# Side-chain changes in an antibody Fv directed at a Marinitoga DUF4351 protein

The site on this DUF4351 domain-containing protein from Marinitoga posed a mixed chemical problem. Its largely helical surface interleaved lysines, arginines and asparagines with a few aromatic and aliphatic side chains, so an antibody had to accommodate charge, hydrogen bonding and nonpolar packing close together. All structures and binding outcomes described here were computed, and none was measured.

Target sequence: MFENFVKAIDESLKESFEKGIEKGIFKGEKYMAINIARNLLFKRFGNKITPYLNNLDNLDIKTIEDLTNNIFDITLEDAIKILKNS

Starting Fv: VH: QVQLQQSGPELVRPGVSVKISCKGSGYTFTEEAMHWVKQSHAESLEWIGVIDPEDGVTNYNQKFKDKATMTVDISSSTAYLELARLTSEDSAIYYCARPEGDIPGFAYWGQGTLVTVSS VL: DIVMTQTPKFLLVSAGDKVTITCKASQSVLNFLTWYQQKPGQSPKLLIYYASNRYAGVPDRFTGSGYGTDFTFTISTVQAEDLAVYFCQQNFYLPYTFGGGTKVEIK

Co-folded model of the target and the binder:
Amino acid sequence: MFENFVKAIDESLKESFEKGIEKGIFKGEKYMAINIARNLLFKRFGNKITPYLNNLDNLDIKTIEDLTNNIFDITLEDAIKILKNS
Amino acid sequence: QVQLQQSGPELVRPGVSVKISCKGSGYTFTEEAMHWVKQSHAESLEWIGVIDPEDGVTNYNQKFKDKATMTVDISSSTAYLELARLTSEDSAIYYCARPEGDIPGFAYWGQGTLVTVSS
Amino acid sequence: DIVMTQTPKFLLVSAGDKVTITCKASQSVLNFLTWYQQKPGQSPKLLIYYASNRYAGVPDRFTGSGYGTDFTFTISTVQAEDLAVYFCQQNFYLPYTFGGGTKVEIK
Repeated sequence: MFENFVKAIDESLKESFEKGIEKGIFKGEKYMAINIARNLLFKRFGNKITPYLNNLDNLDIKTIEDLTNNIFDITLEDAIKILKNS
Repeated sequence: QVQLQQSGPELVRPGVSVKISCKGSGYTFTEEAMHWVKQSHAESLEWIGVIDPEDGVTNYNQKFKDKATMTVDISSSTAYLELARLTSEDSAIYYCARPEGDIPGFAYWGQGTLVTVSS
Repeated sequence: DIVMTQTPKFLLVSAGDKVTITCKASQSVLNFLTWYQQKPGQSPKLLIYYASNRYAGVPDRFTGSGYGTDFTFTISTVQAEDLAVYFCQQNFYLPYTFGGGTKVEIK
């Protein structure tokens, strides 16, 4: 009977699905962090920040979240410096 | 009154370069970034890129990275778009455009510069 | 790049008709969606920003709505001077991208 073989396949499929969920959660968290930061940086600084906003893609998620957490305390100059430094 | 005045039409041969100017007046030139837009026909607008006049930082649409060069001259309040090695596909109206303050999108447009590449 | 799919391509309407134009983004642009009007021989003019805000001097017959990927532009009672090509543009992610345009003609 293939019961042990079927169980091994089922366990392998569960593991692949869980790993796929973990990758999806991490990418989704960075995707959301970038979108929140783009929105807040534009609302705070307007069009002066536009040339630099794609540089968010190159920052780690902690730096992106620090930008958004400090959005009311940072200056335009500070924001541009962070975005220009990858 | 904010005004963007572009240089006149260009009729050029293939392989030549052209440099379009856009003079901003009625505002402090460095207060807003300058954008460039290509209109190939009535229903085709393409964003070329943006330049920050304060420090000369650019962001190009990858489609135009090897075709277009954006520069500014702060002392004359003028932005420039240079188009290299022209082909018939580069025949279009080229606009400079800028936003207003914290409003997204382009509140102000130049009158457009027609570039015609004839063989 | 974010693809903006604009429909319809063409509208032939009578004065007083309601015009509805839609724009669909290939991924979310939040509310960073702008509508322009381009009359024959003119540069584009900004009508609507942030999906629904009328720019200064824009008549109230022009409205916009939407968020994320699906956006709608409406002329409630079209007038003869509204003959133009209308474009959407996303302003969320560089490169900025435009819809393919909608030519509105008045019969």

Numbering is sequential along each chain. Antibody residues are marked VH or VL, and unmarked three-letter residues belong to the target. Each variant was built on the running best, initially the starting Fv, and compared with it.

## VH proline 104 to asparagine

This CDR-H3 change greatly reduced predicted target engagement. The proline had packed against Phe42, and the variant could not be placed reliably on the target. Asparagine is more polar and flexible, so both a nonpolar contact and a restraint on the loop may have been lost.

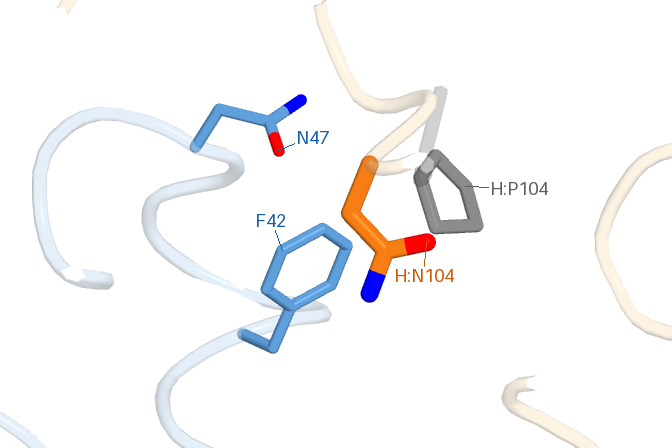
VH proline 104 (old side chain, gray) to asparagine (new, orange), overlaid on the earlier pose beside target Phe42 and Asn47 (blue). In every panel, a dashed line is a polar contact in that particular model; some don't hold up in repeat predictions, and the text doesn't count them.

## VL leucine 94 to histidine

With this CDR-L3 change, predicted affinity fell steeply. The leucine had rested against Thr50 and Asn54, its backbone hydrogen bonding to Asn54. No dependable pose emerged for histidine, whose flat, polar ring was probably a poor substitute for a branched aliphatic group.

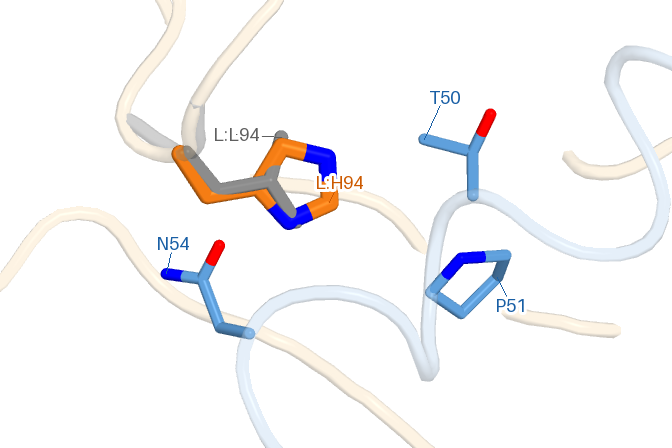
VL leucine 94 to histidine, overlaid near Thr50, Pro51 and Asn54.

## VH asparagine 59 to leucine, VL glutamine 27 to histidine and VL leucine 94 to lysine

Together these changes appeared to hurt modelled binding badly, leaving the pose uncertain. VH Asn59 in CDR-H2 had only grazed Pro51 and Asn54, and VL Gln27 in CDR-L1 had only grazed Tyr31. Replacing the well-packed VL Leu94 with a charged residue was the likeliest cause, although it was not isolated.

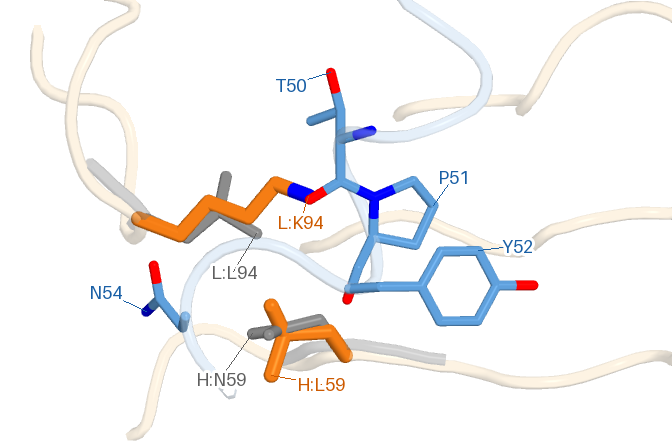
VL leucine 94 to lysine and VH asparagine 59 to leucine, overlaid near Thr50, Pro51 and Asn54.

## VH aspartate 52 to asparagine, VH aspartate 102 to lysine and VL asparagine 31 to aspartate

This combination improved predicted engagement and became the running best. In CDR-H2, VH Asn52 preserved the hydrogen bond to Tyr52. In CDR-H3, where aspartate had made only glancing contacts, VH Lys102 reached the Arg44 backbone with a hydrogen bond and packed on Gly46. In CDR-L1, VL Asp31 formed a salt bridge with Lys43 from a position that had lacked steady contact. The gain could not be assigned to any one change.

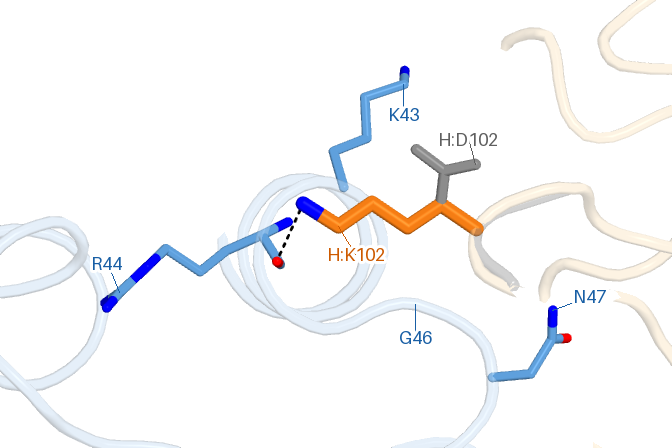
VH aspartate 102 to lysine, with Lys43, Arg44, Gly46 and Asn47.

## VH asparagine 59 to threonine, VL serine 28 to tyrosine and VL leucine 94 to asparagine

Predicted affinity dropped sharply for this variant. VH Thr59 gained a hydrogen bond to the Pro51 backbone and packing on Asn54, while VL Tyr28 in CDR-L1 found no steady partner. VL Asn94 still touched Asn54 but lost the leucine's backbone hydrogen bond and Thr50 packing. Those losses may have outweighed the additions, which included VL Tyr96 against Thr50.

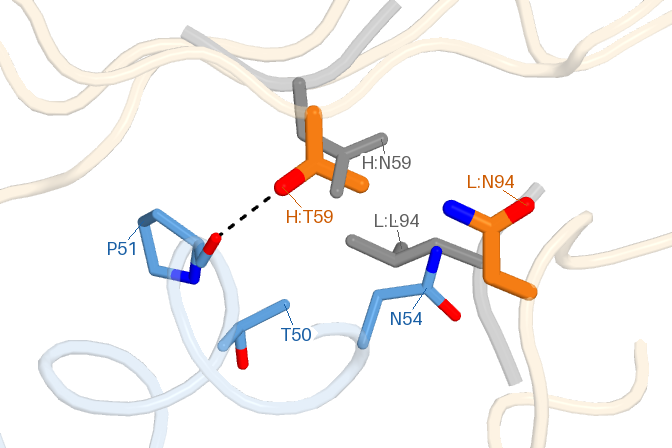
VL leucine 94 to asparagine and VH asparagine 59 to threonine, with Thr50, Pro51 and Asn54.

## VH glutamate 31 to aspartate, VH proline 99 to asparagine and VL leucine 94 to phenylalanine

These changes seemed severely detrimental to modelled binding, and no reliable pose was obtained. VH Glu31 in CDR-H1 had scarcely reached Lys48, whereas VH Pro99 in CDR-H3 had packed on Asn47. Phenylalanine kept VL position 94 hydrophobic, hinting that shape also mattered there, but the lost proline could equally have been responsible.

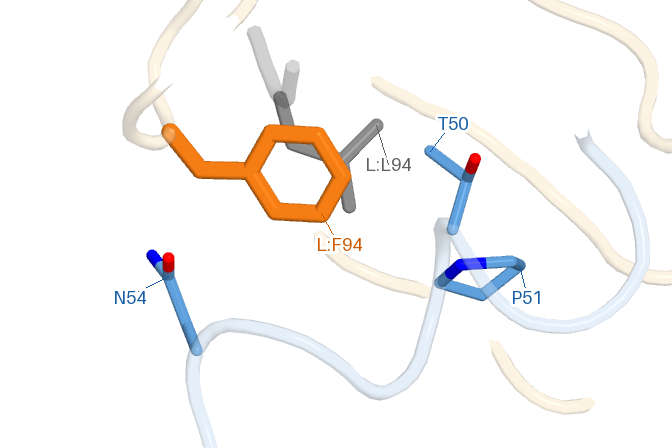
VL leucine 94 to phenylalanine, with Thr50, Pro51 and Asn54.

## VL aspartate 31 to isoleucine

Predicted engagement was greatly reduced by this change. The salt bridge to Lys43 disappeared, and isoleucine merely brushed that residue. A carboxylate evidently suited the neighbouring positive charge much better than a hydrocarbon did.

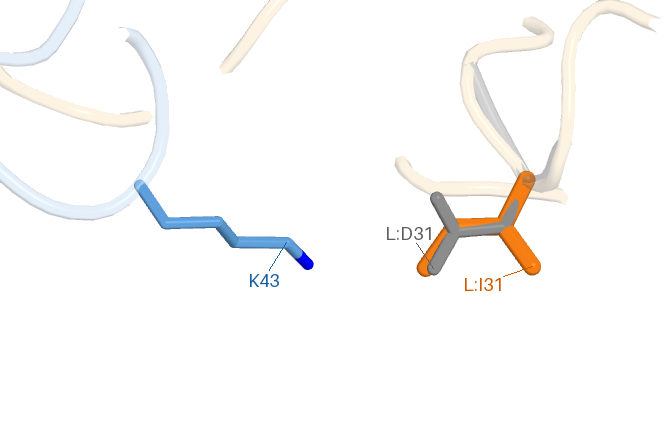
VL aspartate 31 to isoleucine, beside Lys43.

## VH lysine 102 to tyrosine

Predicted affinity stayed level, and the lysine was retained. Tyrosine gave up the hydrogen bond to the Arg44 backbone but packed on Phe45 as well as Gly46. Aromatic packing may have compensated, which suggested that positive charge was not essential here.

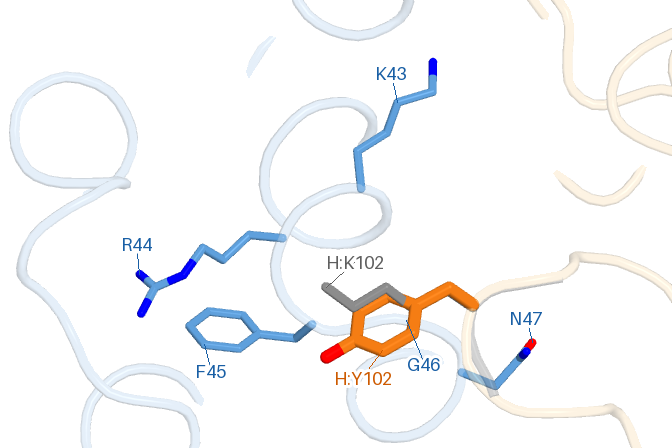
VH lysine 102 to tyrosine, with Arg44, Phe45 and Gly46.

## VH aspartate 55 to glutamate, VH proline 99 to asparagine and VL leucine 94 to glutamine

This set appeared to weaken modelled binding greatly. VH Glu55 in CDR-H2 kept the Tyr52 hydrogen bond and Lys84 salt bridge, and VH Asn99 still packed on Asn47. VL Gln94 traded its predecessor's packing for a hydrogen bond to the Thr50 backbone.

Elsewhere, Asn47 gained hydrogen bonds from CDR-H1 but lost backbone hydrogen bonds from VH Gly101 and VH Ile103, and VL Tyr50 left Phe42. A shift in CDR-H3 and the missing leucine were both plausible causes.

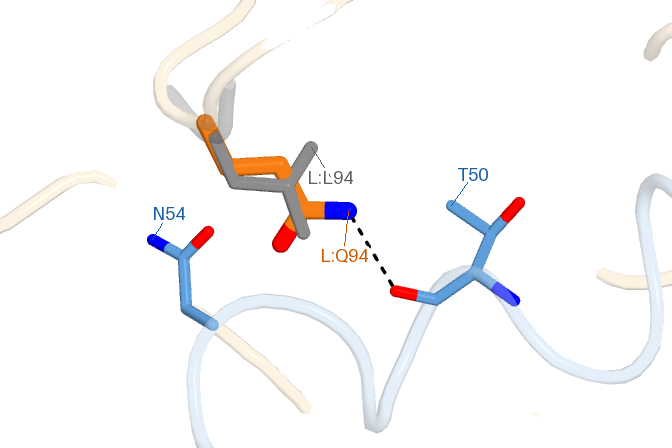
VL leucine 94 to glutamine, with Thr50 and Asn54.

## VL phenylalanine 92 to leucine

This CDR-L3 change reduced predicted engagement by a wide margin. Leucine maintained the packing and backbone hydrogen bond at Arg38 but no longer packed on Asn35. The broad aromatic ring was probably needed to cover both residues on this helix.

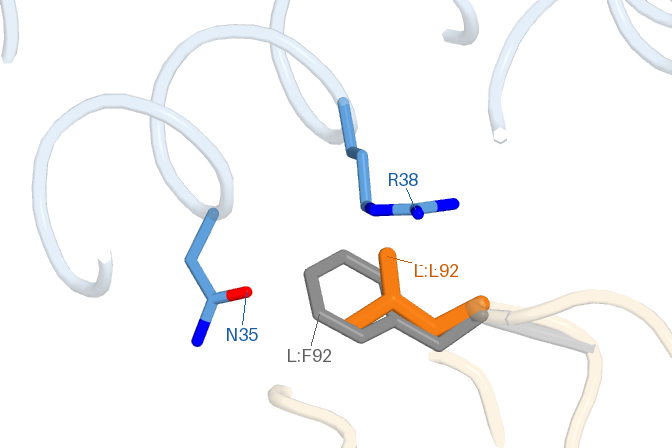
VL phenylalanine 92 to leucine, with Asn35 and Arg38.

## VL phenylalanine 32 to tyrosine

Predicted affinity was essentially flat after this CDR-L1 change, which was not kept. The ring still packed on Asn39 and Phe42, and tyrosine added hydrogen bonds to Asn39, including its backbone. Such bonds may only have repaid the cost of removing water from the hydroxyl.

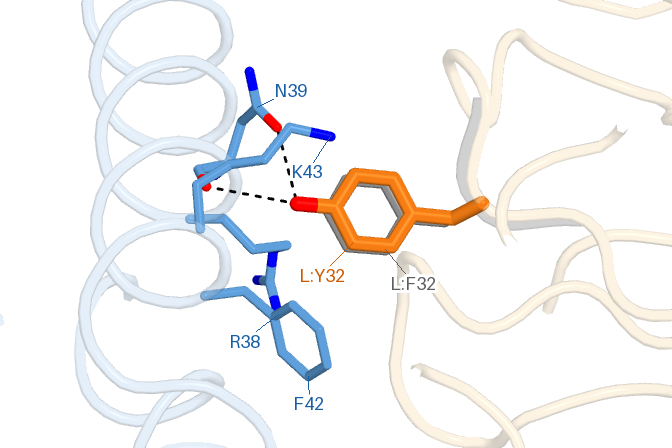
VL phenylalanine 32 to tyrosine, with Asn39 and Phe42.

## VH glutamate 32 to tyrosine, VH valine 57 to aspartate and VH glycine 101 to alanine

Jointly, these changes seemed to matter little for modelled binding and were not adopted. VH Tyr32 in CDR-H1 made no steady contact. VH Asp57 in CDR-H2 kept the valine's packing on Tyr52, hydrogen bonded to it and paired with Lys84, but VH Asp55 lost its own bond to Tyr52. VH Ala101 kept the backbone-to-backbone bond with Asn47 while another Asn47 bond passed to VH Glu100. Contacts appeared largely to have been redistributed.

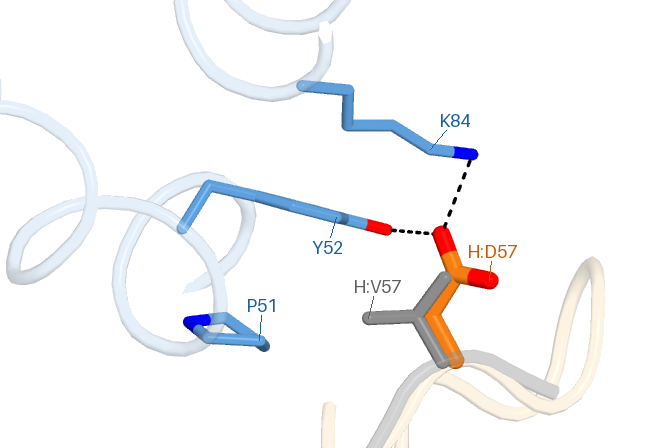
VH valine 57 to aspartate, with Tyr52 and Lys84.

## VH valine 57 to isoleucine, VH proline 104 to lysine and VL tyrosine 50 to arginine

Predicted engagement was far lower, and the complex could not be modelled with confidence. The change beside Tyr52 was conservative, but VH Pro104 and VL Tyr50 in CDR-L2 had both packed on Phe42, the tyrosine also on Lys43. Two positive charges were probably ill suited to an aromatic patch bordered by lysine, though their effects were not separated.

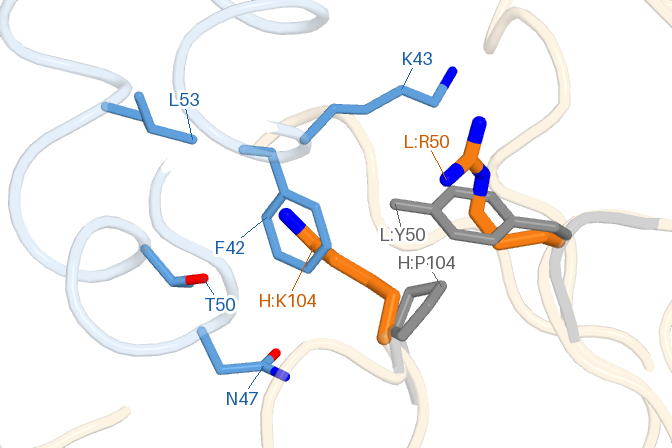
VH proline 104 to lysine and VL tyrosine 50 to arginine, overlaid near Phe42 and Lys43.

## VH alanine 33 to valine

Predicted affinity rose steeply with this CDR-H1 change, which was carried forward. Alanine had hardly reached Pro51, whereas valine packed on Asn47, Lys48 and Pro51. Lys48 also gained a hydrogen bond from the VH Thr30 backbone and a salt bridge with VH Glu54. The two added methyl groups probably filled a gap and settled the neighbouring loops.

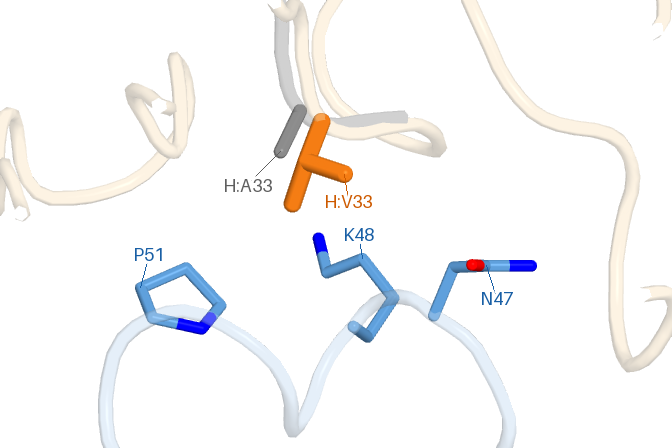
VH alanine 33 to valine, with Asn47, Lys48 and Pro51.

## VL tyrosine 93 to isoleucine

This CDR-L3 change seemed to help modelled binding and entered the running best. Isoleucine kept the packing on Arg38 but gave up the tyrosine's hydrogen bond to Asn35. The contacts alone did not explain the improvement.

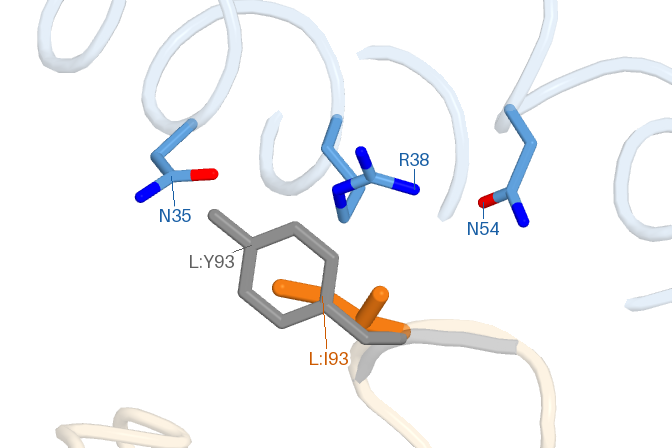
VL tyrosine 93 to isoleucine, with Asn35 and Arg38.

## VL phenylalanine 32 to tyrosine, with VH Val33 and VL Ile93 present

Predicted engagement was comparable to the running best, and phenylalanine stayed. Tyrosine hydrogen bonded to Asn39 and Lys43 and packed on Asn39 and Phe42, but no longer packed on Lys43. As before, extra polar contacts brought no evident advantage.

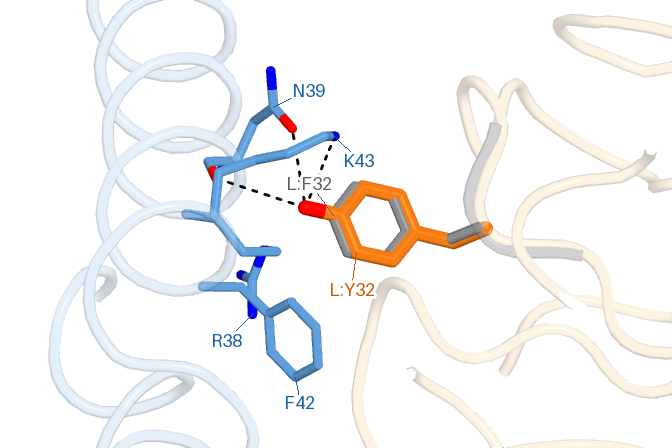
VL phenylalanine 32 to tyrosine, with Asn39, Phe42 and Lys43.

## The final design and the preferences of the site

The best design overall carried VH Val33, VH Asn52, VH Lys102, VL Asp31 and VL Ile93. Its interface was modelled confidently, and its predicted binding was far better than that of the starting Fv.

Final Fv: VH: QVQLQQSGPELVRPGVSVKISCKGSGYTFTEEVMHWVKQSHAESLEWIGVINPEDGVTNYNQKFKDKATMTVDISSSTAYLELARLTSEDSAIYYCARPEGKIPGFAYWGQGTLVTVSS VL: DIVMTQTPKFLLVSAGDKVTITCKASQSVLDFLTWYQQKPGQSPKLLIYYASNRYAGVPDRFTGSGYGTDFTFTISTVQAEDLAVYFCQQNFILPYTFGGGTKVEIK

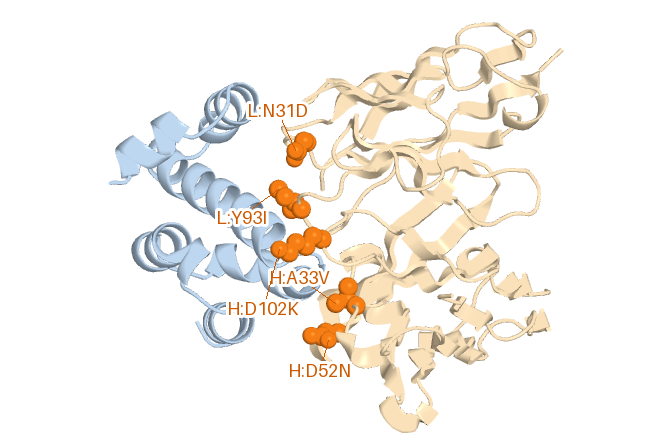
The final complex, with the target pale blue, the Fv pale orange and the changed side chains as orange spheres.

The predictions favored close-fitting nonpolar side chains at the main contacts: valine at VH 33 against Asn47 and Pro51, proline at VH 104 against Phe42, phenylalanine at VL 92 across Asn35 and Arg38, and leucine at VL 94 against Thr50. Every variant replacing that leucine fared far worse, although only histidine was tried alone. At VL 93, isoleucine was preferred to tyrosine.

Among polar contacts, the predictions favored aspartate at VL 31 facing Lys43. The final model also retained the CDR-H3 backbone bonds to Asn47 and the bonds from VH Asp55 to Tyr52 and Lys84. VL 32 accepted phenylalanine or tyrosine, and VH 102 accepted lysine or tyrosine.

The predictions argued against polar or charged replacements for VH Pro104 and VL Leu94, leucine at VL 92, and a hydrophobic residue in place of VL Asp31. They also gave no reason to value an added hydrogen bond for its own sake.